Scientist: The target is a bacterial type II toxin-antitoxin system RelE/ParE family toxin: MVGPGYEVEFRPEAQRDLAAQDKRVAQLVIDRIRWLAEHFDEIRPEPLRGRAWRGVFKLRAGAYRVLYTVSRERRIVSVHRVGHRKDIYRAG

The starting nanobody, numbered sequentially along its chain, is: EVQLVESGGGLVQTGDSLRLSCAASGSIDSFSAMAWFRQAPGKQRELVARVRFIFELEYADFAKVRFTISRDTAKQTVYLQMSSLRPEDTAVYYCAVRGLGRTYWGQGTQVTVSS

Co-folded model of the target and the binder:
Amino acid sequence: MVGPGYEVEFRPEAQRDLAAQDKRVAQLVIDRIRWLAEHFDEIRPEPLRGRAWRGVFKLRAGAYRVLYTVSRERRIVSVHRVGHRKDIYRAG
Amino acid sequence: EVQLVESGGGLVQTGDSLRLSCAASGSIDSFSAMAWFRQAPGKQRELVARVRFIFELEYADFAKVRFTISRDTAKQTVYLQMSSLRPEDTAVYYCAVRGLGRTYWGQGTQVTVSS
């Protein structure tokens, strides 16, 4: 049985990342995140490779990427970073 | 634990403006929503305004024209700008934060609007 959708949380870094985007881009990314959370039980998350990224998944939103973790127990998608695909993996 | 510090309440006259602030801190730094509620004596606590998904705003009907919710993403702070205050706005105003699958409440700040 498919349960209720996942709740979305934004870590401080993701909040800053989205606040730095123009409004149209931020809304496009938010819409994709909402879709992800609503359909999470039906999708196959795309994991990042490498030990430093263990447990981190990516969501594609046009030229932008959303890095997130998930708690299936709590049914929470936690958004860590949002950025252009050319820049997102450089963040420390 | 999670700490919500409300400020900005007080006694004002009809027609005045007031800005409420709420800073969230402590063990929670990931949020899904931030909101203001109010409770007048003898009434149920009611939503005033909410921000979800960073910038998606929702207002109660009585607040749509006169009140503005906003947030400072750098400070994890949410504000309620109240304008054209009326005696019926008299209430304790509560900050609420949704995070970690739970809802956290502040202690409230009294707003009293005199004739």

Colleague: All the structures and binding outcomes here come from computation, not measurement.

Scientist: The first mutant has D to N at position 29, in CDR1, and R to T at position 98, in CDR3. How does it fare?

Colleague: It ranks far worse. The binder's D29 forms a salt bridge with the target's R11 and rests against P12, while its R98 pairs with the target's E7. Both charges go at once, and the mutant has no reliable pose, so neither edit can be singled out.

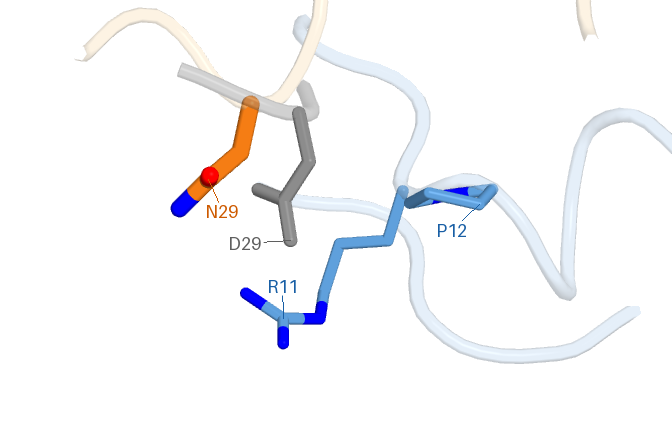
D to N at position 29 near target R11 and P12, with the old side chain gray, the new one orange and target residues blue. Only one of the repeated predictions is pictured each time, with dashes for its possible hydrogen bonds; the text goes by what most predictions agree on, which may be fewer bonds.

Scientist: What about R to Y at position 98 alone?

Colleague: That is a large predicted loss, with no dependable placement on the target. Tyrosine offers bulk but no positive charge, which suggests the salt bridge to the target's E7 matters.

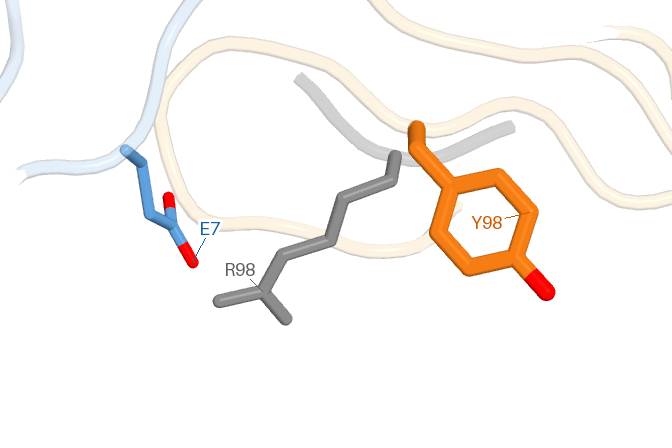
R to Y at position 98, with target E7.

Scientist: Next come S to D at position 30, F to D at position 53 and G to T at position 101.

Colleague: Predicted affinity falls sharply, and the pose becomes uncertain. The binder's F53, in CDR2, lies against target V8, F10, I30 and R34, a largely nonpolar surface that should suit aspartate poorly. Its S30 touches target E9 and R11, so an acid there might repel E9. G101 only grazes the target. The three effects can't be separated.

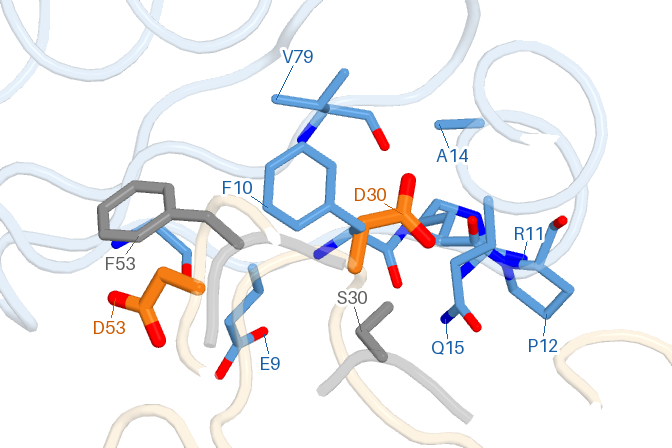
F to D at position 53 and S to D at position 30, overlaid on the earlier pose near target V8, E9, F10 and R11.

Scientist: And F to G at position 53 with L to K at position 57, both in CDR2?

Colleague: The modelled interaction gets much weaker, with no settled pose. The binder's L57 has no consistent contact with the target, so removing the F53 ring is the likelier cause, though it isn't isolated.

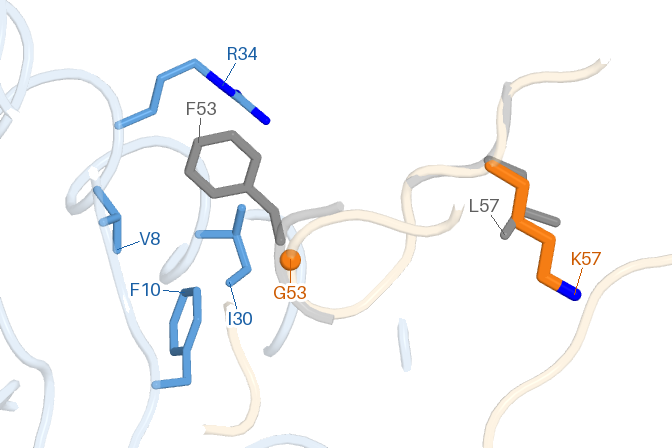
F to G at position 53 and L to K at position 57, overlaid on the earlier pose with target V8, F10, I30 and R34.

Scientist: What does L to Q at position 100, in CDR3, do?

Colleague: It ranks better, and this mutant becomes the working design. Leucine has a backbone hydrogen bond to the target's E9. With glutamine, that stays and another forms to the target's R74. Since these involve backbone, the benefit may come from how the loop sits among these charged residues.

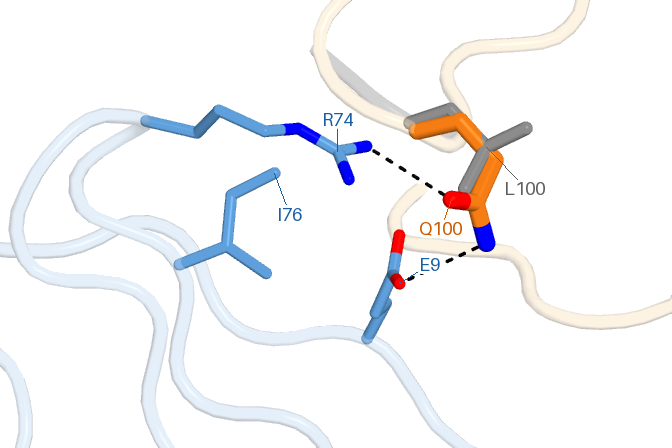
L to Q at position 100, with target E9, R74 and I76.

Scientist: On that background, how about S to Q at position 30, S to Q at position 32 and R to M at position 98?

Colleague: The set is computed to be very unfavorable, and no trustworthy pose emerges. Both CDR1 serines sit against the target's E9, and S32 hydrogen-bonds to its E7. Glutamines may crowd that spot, while methionine gives up the salt bridge to E7.

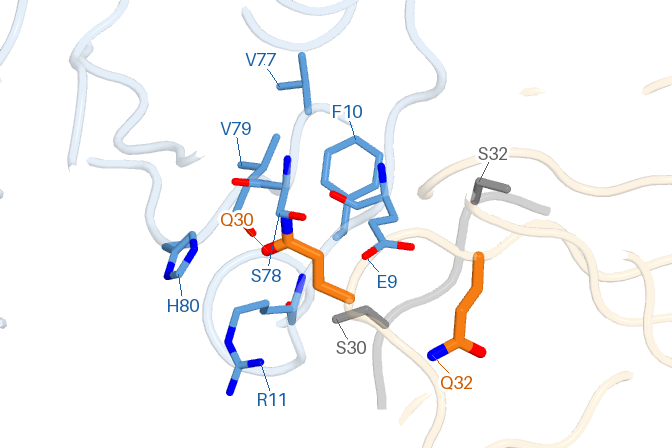
S to Q at positions 30 and 32, overlaid on the earlier pose near target E9, F10 and R11.

Scientist: Take F to H at position 31, S to R at position 32 and Q to Y at position 100.

Colleague: Together they rank far worse, without a credible pose. The binder's F31 bonds backbone to backbone with the target's F10, which histidine could also do in principle. Arginine might seem a match for the target's E7 and E9, but it is much longer than serine. The contacts don't reveal which edit is responsible.

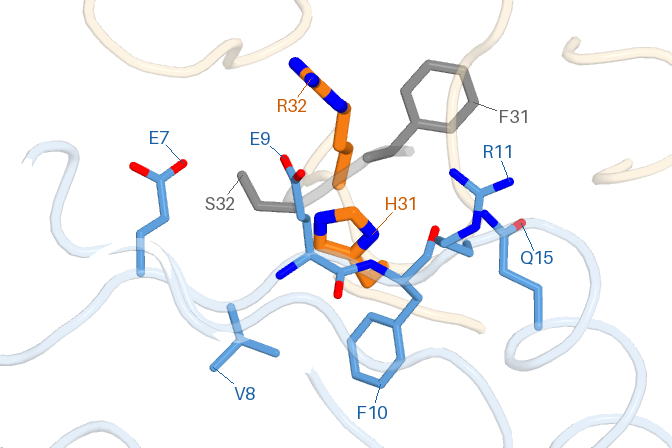
F to H at position 31 and S to R at position 32, overlaid on the earlier pose near target E7, E9 and F10.

Scientist: What about I to W at position 54, G to H at position 99 and G to Y at position 101?

Colleague: A large predicted loss follows, and the binder can't be placed with confidence. Its I54 nestles against target F10, Q15 and L18, where tryptophan may not fit. The two glycines hardly reach the target, but replacing them could reshape CDR3.

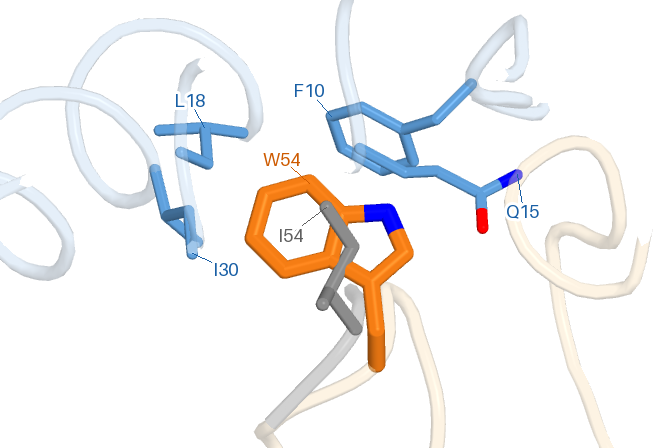
I to W at position 54, overlaid on the earlier pose with target F10, Q15, L18 and I30.

Scientist: And R to G at position 98, by itself?

Colleague: Predicted affinity falls steeply, again with an uncertain pose. Glycine removes both the packing and the salt bridge with the target's E7. A large neutral residue and a tiny one each fare badly alone, so arginine's charge and reach are probably what count.

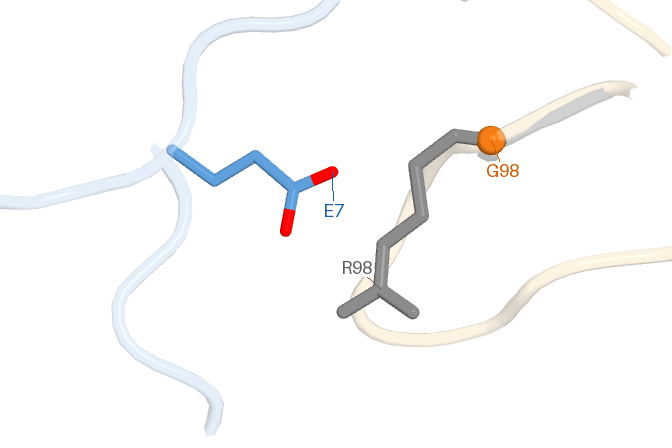
R to G at position 98, overlaid on the earlier pose with target E7.

Scientist: Next are S to H at position 32 and F to I at position 55, in CDR2.

Colleague: The modelled interaction gets stronger, and both edits join the working design. Histidine trades serine's hydrogen bond with target E7 for one to the backbone of V8, and rests against both residues. Isoleucine keeps phenylalanine's contacts with target A26 and I30 and touches Q27 instead of L18, so this helical surface appears not to need a ring. Meanwhile the binder's D29 loses its salt bridge to R11 and gains a backbone hydrogen bond with the target's Q15. Neither edit can take the credit alone.

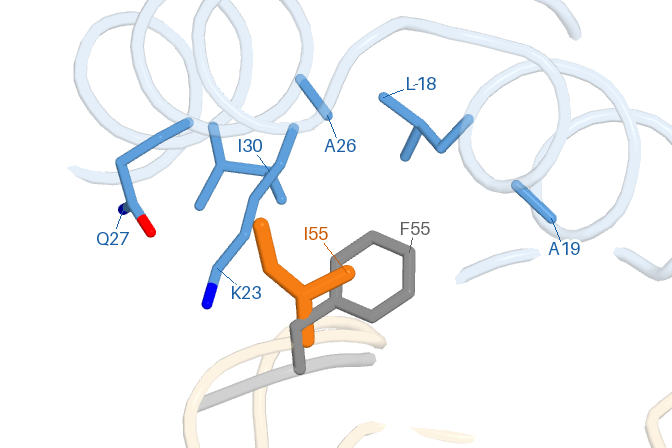
F to I at position 55, with target L18, A26, Q27 and I30.

Scientist: From there, what happens with D to V at position 29 and H to Y at position 32?

Colleague: The pair is computed to be unfavorable. Valine still touches the target's P12, but the bond to Q15 disappears. Tyrosine stays against the target's V8 without the hydrogen bond or the E7 contact, and the binder's S30 comes away from R11. A looser CDR1 is a plausible explanation.

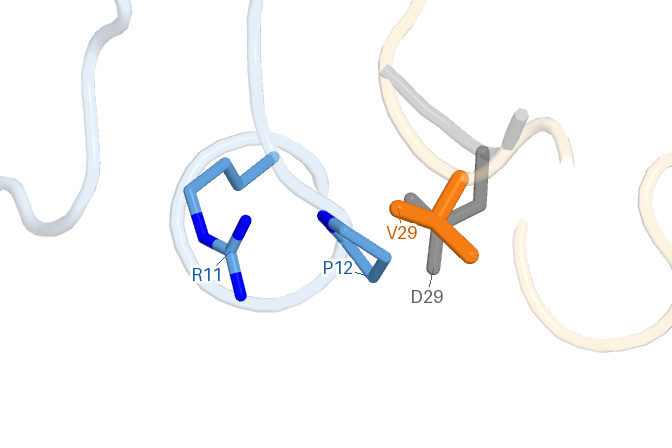
D to V at position 29, with target R11 and P12.

Scientist: How about E to Y at position 56, in CDR2?

Colleague: It ranks far worse. Glutamate hydrogen-bonds to the target's Q27 and forms a salt bridge with R34, despite lying near the like-charged D31. Tyrosine instead hydrogen-bonds to that D31 and leans on I30 and R34. The binder's S30 also loses target R11, and its I55 loses A26. Relieving the repulsion apparently can't repay the lost salt bridge and neighboring contacts.

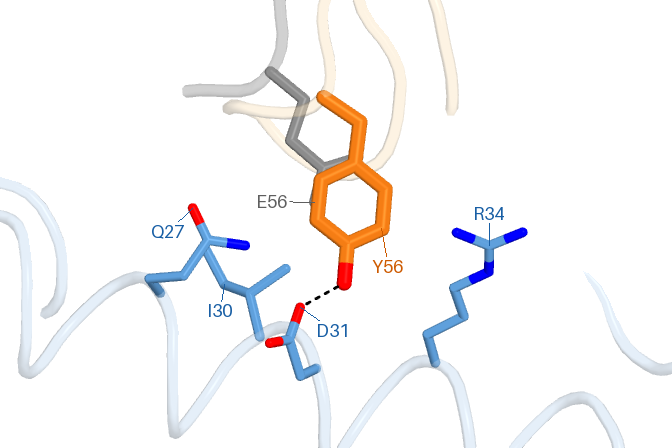
E to Y at position 56, with target Q27, I30, D31 and R34.

Scientist: What does S to Y at position 30 do alone?

Colleague: The modelled interaction weakens greatly, leaving no reliable pose. Serine is tucked against the target's E9 and R11, and there may be no room for a ring.

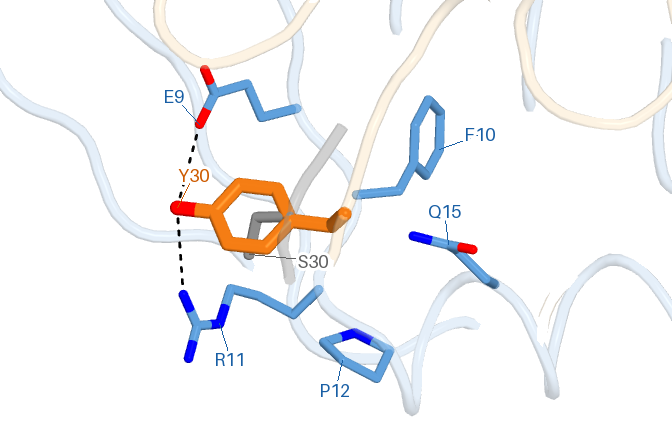
S to Y at position 30, near target E9, F10 and R11.

Scientist: Consider D to W at position 29, S to R at position 30 and G to D at position 99.

Colleague: That is a large predicted loss, with the pose unresolved. Bulky residues replace small ones beside the target's R11 and P12, and both new charges could meet their like: arginine near target R11, aspartate near target E9. Any of these might contribute.

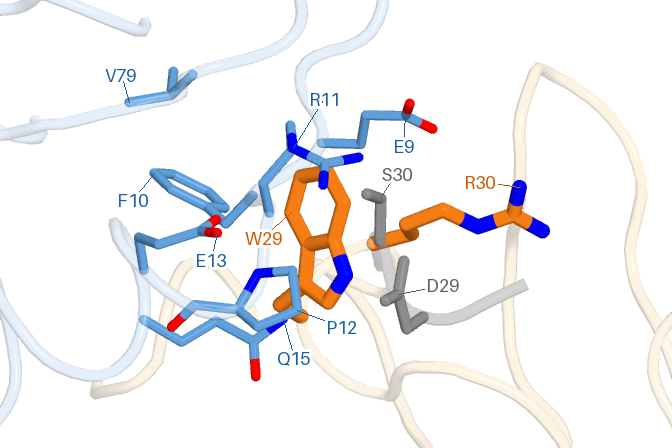
D to W at position 29 and S to R at position 30, overlaid on the earlier pose near target E9, R11, P12 and Q15.

Scientist: And F to D at position 31, F to Y at position 53 and I to V at position 54?

Colleague: This mutant is computed to be strongly unfavorable and has no convincing pose. Aspartate could disturb the backbone pairing with the target's F10, tyrosine brings a hydroxyl to a mostly nonpolar patch, and valine shortens the side chain facing target F10 and Q15. Their shares are unknown.

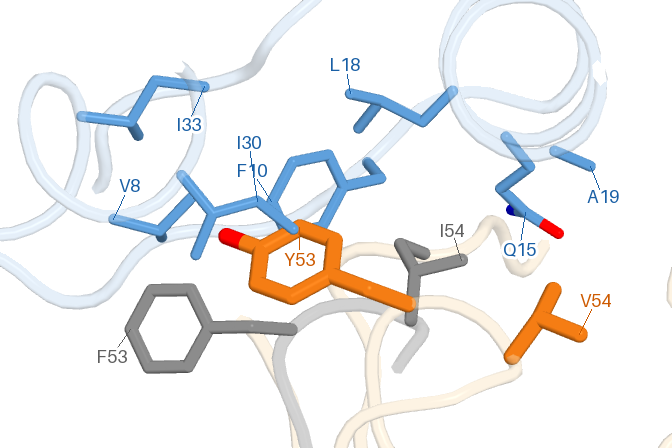
F to Y at position 53 and I to V at position 54, overlaid on the earlier pose near target V8, F10, Q15 and I30.

Scientist: What about H to A at position 32, I to V at position 54 and Q to G at position 100?

Colleague: Predicted affinity rises, and all three enter the working design. Alanine gives up the bond to target V8 and sits against E7 and E9. Valine keeps target F10 and Q15 and adds L18. With glycine, backbone hydrogen bonds reach target E9 and R74, the latter having lapsed with glutamine. The binder's I55 loses its contact with Q27. Smaller side chains may let the loops settle closer, though no edit is isolated. Valine is evidently tolerated, which points to the other edits in the previous mutant.

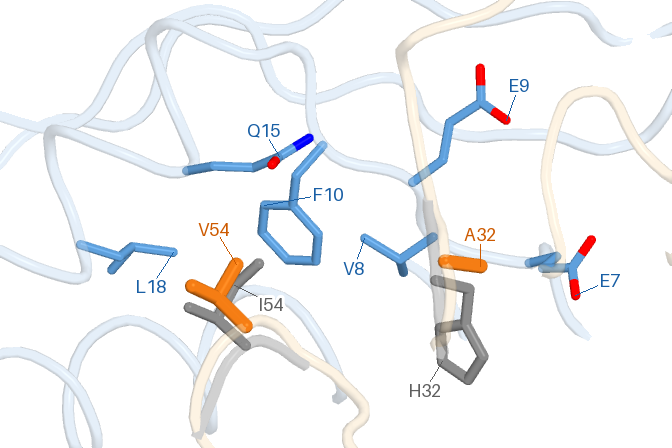
I to V at position 54 and H to A at position 32, with target E7, E9, F10, Q15 and L18.

Scientist: And S to V at position 30?

Colleague: It ranks far worse, with no dependable pose. Even a small, branched, nonpolar residue seems unsuited to the spot beside target E9 and R11. Serine's size, its polarity or both may matter.

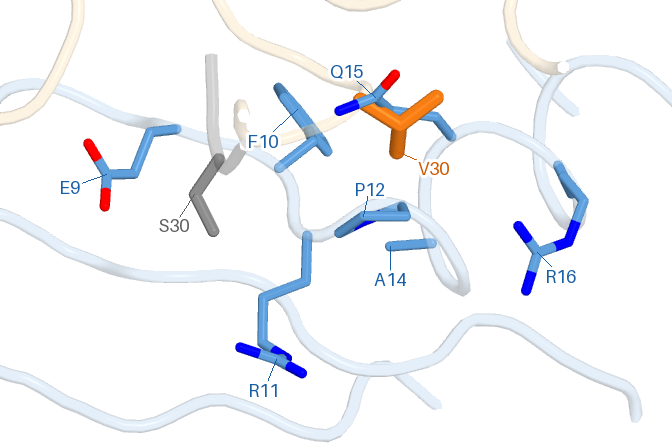
S to V at position 30, overlaid on the earlier pose near target E9, F10 and R11.

Scientist: Which design is best overall?

Colleague: The one carrying S to A at position 32, I to V at position 54, F to I at position 55 and L to G at position 100. It ranks far better than the start, with a confidently predicted interface: EVQLVESGGGLVQTGDSLRLSCAASGSIDSFAAMAWFRQAPGKQRELVARVRFVIELEYADFAKVRFTISRDTAKQTVYLQMSSLRPEDTAVYYCAVRGGGRTYWGQGTQVTVSS

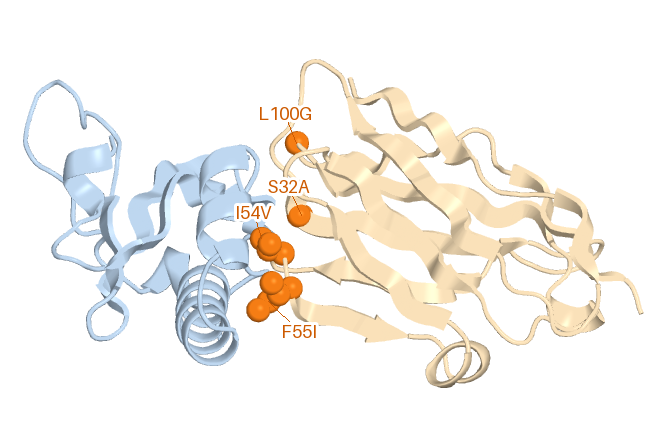
The final complex, with the target pale blue, the binder pale orange and side chains that differ from the start as orange spheres.

Scientist: So what does this target want from a binder?

Colleague: Along the target's strand from E7 to F10, the predictions favor R98 paired with E7, serine at position 30, and backbone hydrogen bonds from F31 to F10 and from position 100 to E9 and R74. The best design has alanine at 32 and glycine at 100, though histidine and glutamine also appear in predicted gains.

Toward the helices, they favor phenylalanine at 53, modest aliphatic residues at 54 and 55, and E56 paired with the target's R34. The binder's D29 and framework residues R71, T73 and Q76 gather around the target's Q15.

Single edits argue most clearly against removing the charge at 56 or 98, or enlarging S30. Replacing F31 or F53, or adding bulk at 29, 54, 99 or 101, also accompanies predicted losses, but only in combinations, so those warnings are less certain.